Student: The target is a bacterial HicB family antitoxin, from a toxin-antitoxin system.

Target sequence: MKNSIDKYTYRIEWSEDDQCHVARCLEFPSLAAHGDTIEEALREIEYVVAESVKWMQEEGEAAPEPLGLKKFKGHLTLRIPPEKHRDLAIRCAEEGISLNRFILSRLAT

Starting nanobody, numbered sequentially along the chain: QLQLVESGGGLVQAGGSMRLSCAASRNISSDLVGWHRQAPGKQRELVAKILAGFIGYADSVKGRFTISRDNTKNTVYLQMNSLKVEDTAVYYCAASSGVEPGTYWGQGTQVTVSS

Here is the predicted structure of the unmutated complex.
């Protein structure tokens, strides 16, 4: 139907508890669907997502932006304990770099 | 071949309550399920619908009717409170999915509200 649901991120996993495949869409975290096969689970989650988008449109609400198309600016805010903040500041001073650069060097461990 | 069977209809006095059930022949937790009604001489109208975590009602029943489901029983309910004579109709359960083409309907259950 419309390209937006084709661009959403889907996950399909086997559930031992339910003895079926469970499909989810990351942009709609409360939605789940199931199927006896991977293909059925995919069709069901796509159906649920498509109908949810239609429902939102009828109520004047915007559908979520696909994560794969979303432009991240690379800015985030962290709230950390004051003593951890002090430790980071000391380590940055020791290495002669900004807090941002110090954190970046640790993200790729 | 989804089969839907409505039950719980009957005669009730205005101001009363009634619960309708729609039993499905398979799991319908991922289906778009709706209760519709058709009064004599009128077009069939959507009363309530449920899809995963989304629930919607027609304005005429909002606050009086509640749709819910029990996935362990493959059953969707319509709790109808504060019934009015205008609620008199045949009530139909309908379901649609991504696996089976089309919309499946039950045979309907009569609800009659007397004054």

All structures and binding effects here are predictions from computer-modelled interfaces, not measurements.

What happens with K49W/L51V/F54R, in the nanobody's CDR2?

Tutor: The model makes this mutant far less likely to bind. In the starting nanobody, Lys49 lies against target Trp55 and forms a salt bridge with Glu58. Binder Leu51 rests on the target's Val48, Glu51, Ser52 and Trp55, and binder Phe54 on its Ser52, Trp55 and Met56. The mutant has no reliable predicted placement. It removes the bridging charge, shortens the leucine and puts a charge where a hydrophobic ring was, and any of these could be responsible.

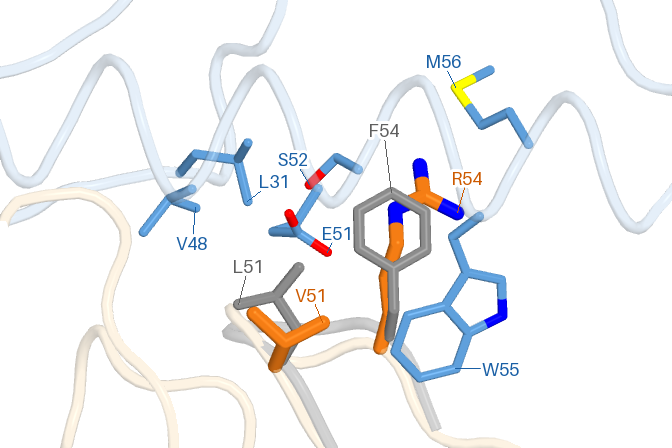
F54R and L51V are overlaid on the starting pose near target Val48, Ser52, Trp55 and Met56, with old side chains gray, new ones orange and target residues blue. Here and below, any dashes link polar atoms that lie close in one sampled model; the text counts only contacts that most of the models share.

Student: What about S30D, in CDR1?

Tutor: Binding is predicted to be much less likely than for the parent sequence, which is still the starting nanobody. Binder Ser30 sits against Ala33 on a target strand. The model cannot place the mutant with confidence, but target Glu44 is nearby, so an added negative charge may be repelled.

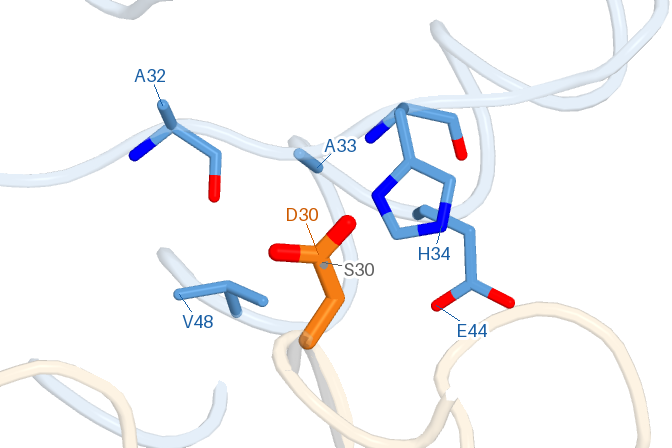
S30D is superimposed on the parent pose beside target Ala33, His34 and Glu44.

Student: How does S97T in CDR3 fare?

Tutor: It is less likely to bind, by the model. Binder Ser97 only grazes target Glu44 and Tyr47, and the mutant's position is uncertain, so the contacts don't explain the result. Threonine branches close to the backbone and might alter the shape of the loop.

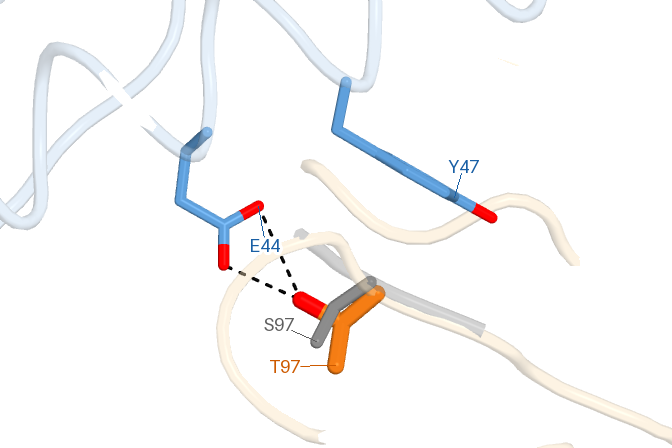
S97T is shown with target Glu44 and Tyr47.

Student: And I50V/L51I, in CDR2?

Tutor: That pair lowers the predicted likelihood of binding. Binder Ile50 hardly reaches target Trp55, whereas binder Leu51 fits against the target helix from Val48 to Trp55. No dependable arrangement emerges for the mutant. Isoleucine has leucine's size but branches earlier, so shape may matter here, although the change at position 50 could also contribute.

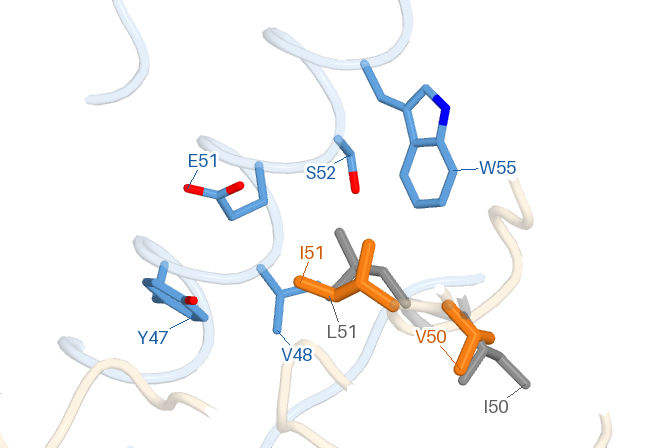
L51I and I50V appear beside target Val48, Glu51, Ser52 and Trp55.

Student: What does S30G do?

Tutor: The model finds it less likely to bind than the parent sequence. Glycine removes the small side chain that touches target Ala33, and the new contacts can't be read reliably. The cost may come from losing that touch or from making CDR1 more flexible.

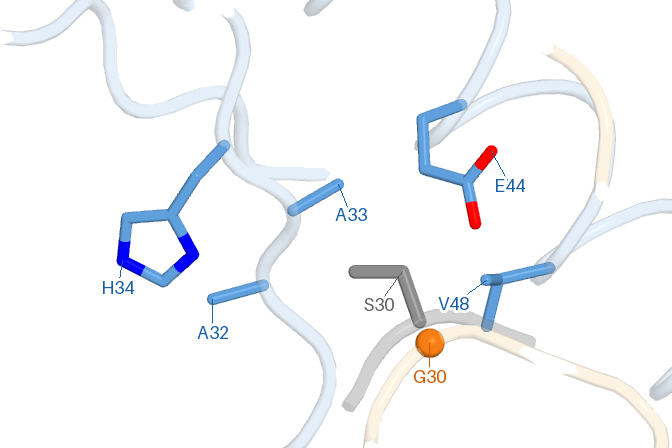
S30G is shown near target Ala32, Ala33, His34 and Glu44.

Student: What about L51D on its own?

Tutor: Predicted binding becomes far less likely. Binder Leu51 normally covers a largely hydrophobic patch that includes target Val48 and Trp55, with Glu51 alongside. The model settles on no clear complex for the mutant. Aspartate probably suits the patch poorly, since it would have to shed water and sit beside another acid.

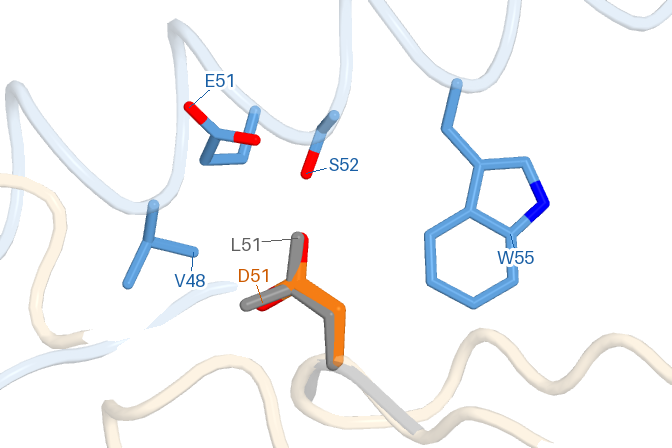
L51D is laid onto the parent pose among target Val48, Glu51, Ser52 and Trp55.

Student: How does F54N/S96F, spanning CDR2 and CDR3, compare?

Tutor: It comes out far less likely to bind in the model. In the parent sequence, Phe54 lies on the target helix around Trp55, and Ser96 makes a backbone hydrogen bond to target Tyr47. The mutant's geometry is unresolved. Asparagine offers less hydrophobic surface at 54, and phenylalanine may crowd position 96, but their effects can't be separated.

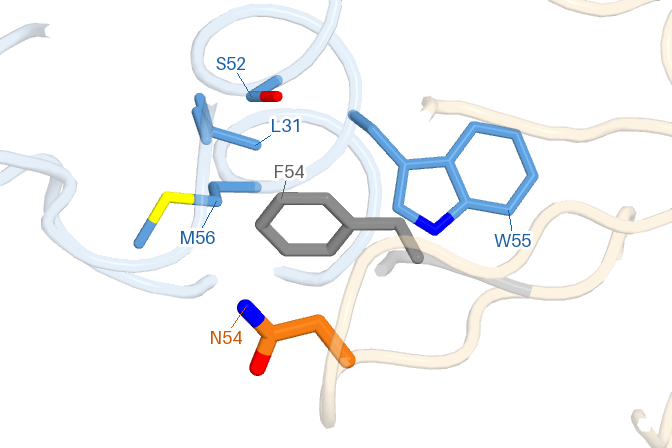
F54N is shown with target Leu31, Ser52, Trp55 and Met56.

Student: And F54M/V99L/G102A, in the same two loops?

Tutor: This mutant is more likely to bind, by the model, and becomes the parent sequence. Binder Met54 keeps the contacts with target Ser52 and Trp55 but loses Met56. Binder Leu99 retains valine's contacts with target Glu40 and Glu44, including a backbone hydrogen bond to Glu44, and also reaches Arg43. Binder position 102 has no consistent target contact before or after. Leucine's longer reach may help, but no single change can take the credit.

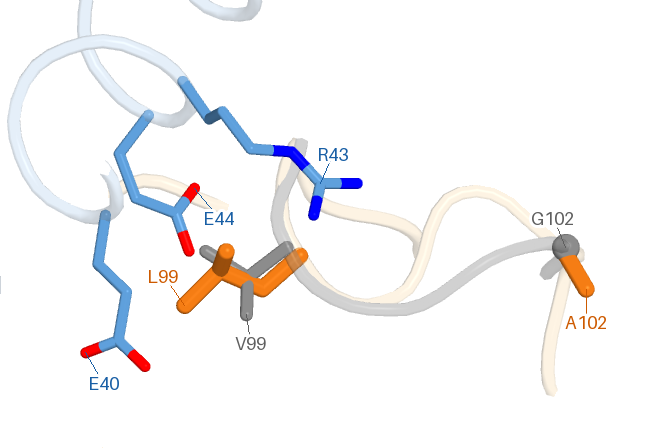
V99L and G102A are shown with target Glu40, Arg43 and Glu44.

Student: What comes of S30Y/L32Y/S96L, in CDR1 and CDR3?

Tutor: Against the new parent sequence, the predicted chance of binding falls steeply. In that parent, binder Ser30 just brushes the target around Ala33, while binder Leu32 leans on target Tyr47 and binder Ser96 hydrogen-bonds to it. All three replacements are larger, so crowding is plausible, though there is no trustworthy mutant structure to confirm it.

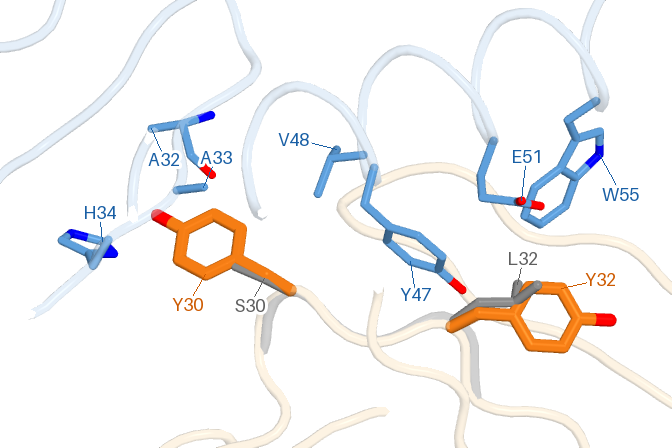
S30Y and L32Y are overlaid on the parent pose near target Ala33, His34, Tyr47 and Glu51.

Student: What does L32Y do alone?

Tutor: It is enough to make binding far less likely in the model. Binder Leu32 rests against target Tyr47, and with tyrosine in its place the nanobody can't be positioned confidently. The space beside the helix may hold a leucine but not a longer, rigid ring with a polar tip. This doesn't tell us whether S30Y or S96L would be tolerated.

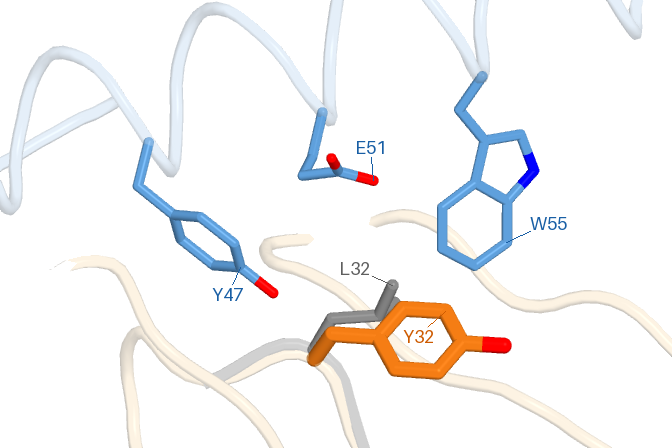
L32Y appears beside target Tyr47, Glu51 and Trp55.

Student: How about A52Q, in CDR2?

Tutor: The model rates it more likely to bind, and Gln52 joins the parent sequence. Binder Ala52 scarcely reaches Leu31 in a target loop. Glutamine lies against target Leu31 and Val48 and hydrogen-bonds to the backbone of target Ala32. Its length probably fills unused space while bringing its amide to a polar partner.

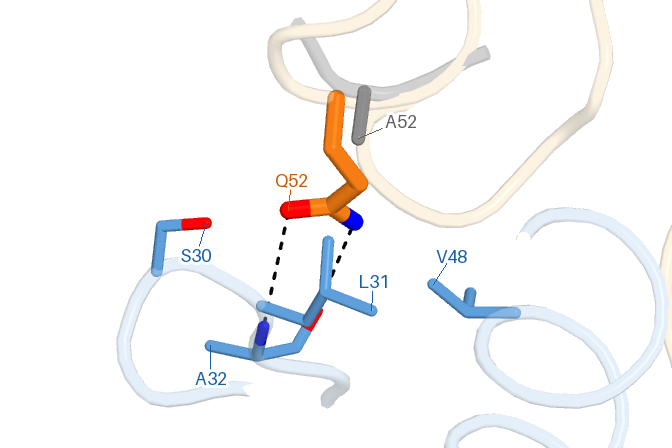
A52Q is shown with the target's Ser30, Leu31, Ala32 and Val48.

Student: What is the result of Q52V/I55T/P101D, in CDR2 and CDR3?

Tutor: Binding is less likely by the prediction, so the parent sequence stays. Binder Val52 still touches target Leu31 but loses Val48 and the hydrogen bond to Ala32. Binder position 55 only skims target Trp55 with either residue, and binder position 101 has no lasting contact. Losing glutamine's reach and amide is the most visible explanation, although the other changes could affect loop shape.

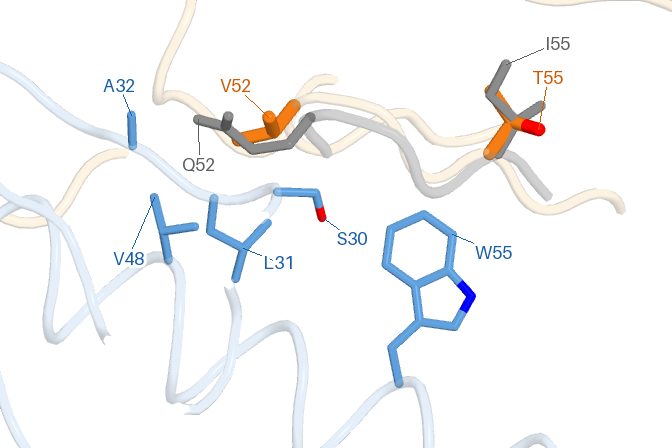
Q52V and I55T appear with target Leu31, Ala32, Val48 and Trp55.

Student: And K49R/L99Y, also in those loops?

Tutor: Together they raise the predicted likelihood of binding, and both are carried forward. Binder Arg49, like lysine, lies against target Trp55 and pairs with Glu58. Binder Tyr99 gives up leucine's contacts with target Glu40 and Arg43, and instead rests on target His34 and hydrogen-bonds to its backbone. It also touches target Glu44, with a backbone hydrogen bond to it. Elsewhere, binder Asn27 now meets His34, and binder Ser30 touches and hydrogen-bonds to Glu44. The contacts shift mostly around the tyrosine, but this pair alone can't show how much each change contributes.

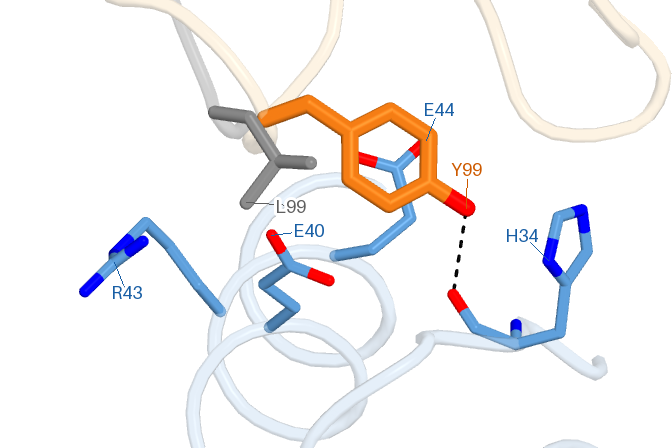
L99Y is shown among target His34, Glu40, Arg43 and Glu44.

Student: What happens with G98W, in CDR3?

Tutor: That mutant is much less likely to bind, according to the model. Binder Gly98 makes a backbone hydrogen bond to target Glu44. Tryptophan touches target Arg43, Glu44 and Tyr47 but loses that bond. Binder Asn27 also leaves target His34, and binder Ser30 no longer nestles against Glu44. Binder Asp31 moves away from the like charge of Glu44, evidently without compensating. The bulky ring may displace the loops, so touching more residues need not mean a better fit.

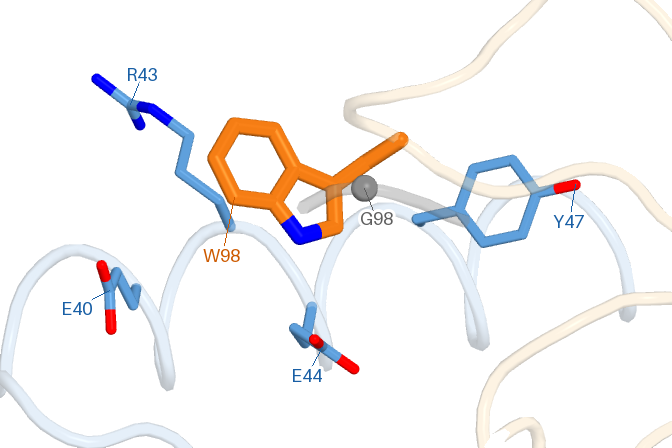
G98W appears beside target Glu40, Arg43, Glu44 and Tyr47.

Student: What about S30D/G98A?

Tutor: The modelled chance of binding drops sharply. Binder Asp30 touches target Ala33 and hydrogen-bonds to His34, but it replaces serine's hydrogen bond to target Glu44 with a close negative charge. Binder Ala98 meets target Arg43, Glu44 and Tyr47 and, like tryptophan, loses the backbone bond. Binder Tyr99 shifts from target His34 toward Glu40 and Arg43, and binder Asn27 loses His34 too. S30D was already damaging alone in the starting nanobody, so alanine's share is uncertain.

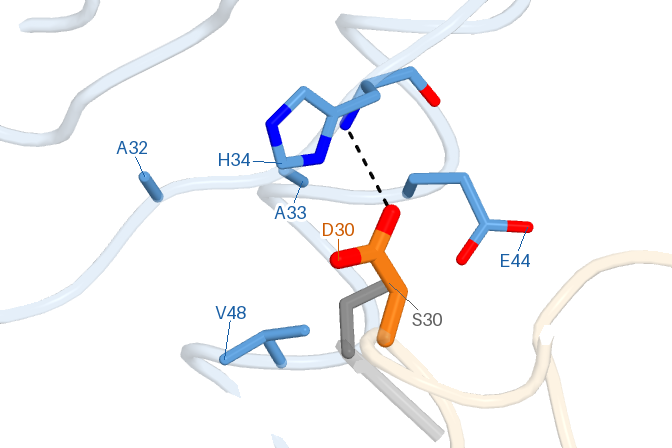
S30D is shown with target Ala33, His34 and Glu44.

Student: How does Y99F fare?

Tutor: The model judges it less likely to bind than the parent sequence. Binder Phe99 keeps the backbone hydrogen bond to target Glu44, but leaves His34 and lies on Glu40, Arg43 and Glu44. Binder Asn27 loses its contact with His34, and binder Ser30 its contacts with Glu44. Only a hydroxyl has been removed, which suggests that its bond to the His34 backbone orients the ring and helps seat CDR1.

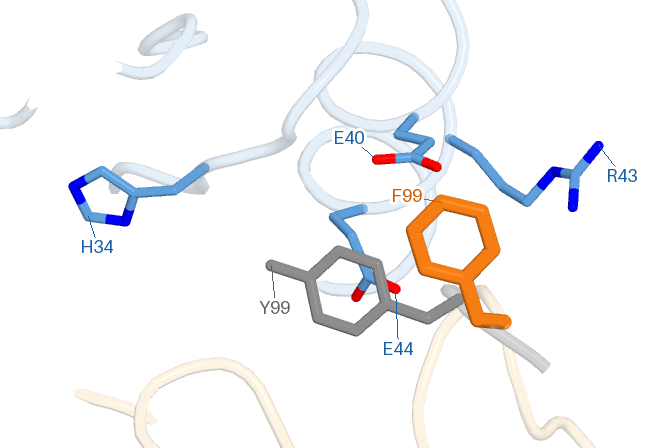
Y99F appears among target His34, Glu40, Arg43 and Glu44.

Student: Which sequence ranks highest overall?

Tutor: The one carrying K49R/A52Q/F54M/V99Y/G102A. By the model, it is far more likely to bind than the starting nanobody, and its interface is predicted with confidence.

Its sequence is: QLQLVESGGGLVQAGGSMRLSCAASRNISSDLVGWHRQAPGKQRELVARILQGMIGYADSVKGRFTISRDNTKNTVYLQMNSLKVEDTAVYYCAASSGYEPATYWGQGTQVTVSS

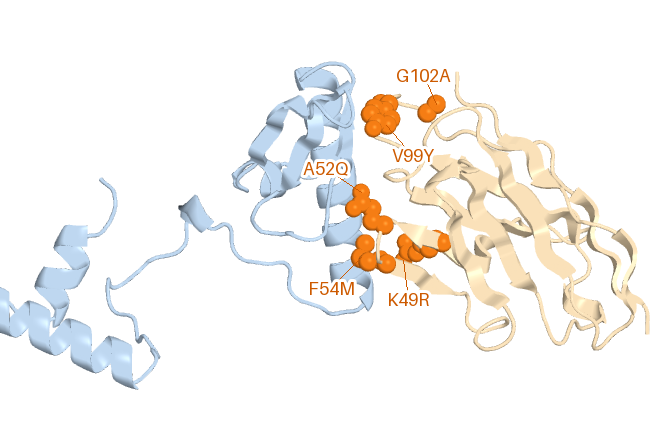
The whole final complex is shown with the target pale blue, the binder pale orange and the side chains that differ from the start as orange spheres.

Student: So what does this target want from a binder?

Tutor: Along the target helix from Tyr47 to Trp55, the predictions favor hydrophobic side chains of suitable shape: leucine at binder positions 32 and 51, and methionine or phenylalanine at 54. A long, positively charged residue at binder position 49 can lie on target Trp55 while pairing with Glu58.

They also favor polar groups that reach the target's backbone, with binder Gln52 bonding to Ala32 and binder Tyr99 to His34. Small residues do best near target Glu44 and Tyr47, where binder Ser30, Ser96 and Gly98 supply hydrogen bonds and serine is preferred to threonine at 97.

On the binder, the predictions argue against an acid at 30 or 51, glycine at 30, a bulky ring at 32 or 98, and removing the amide at 52 or the hydroxyl at 99.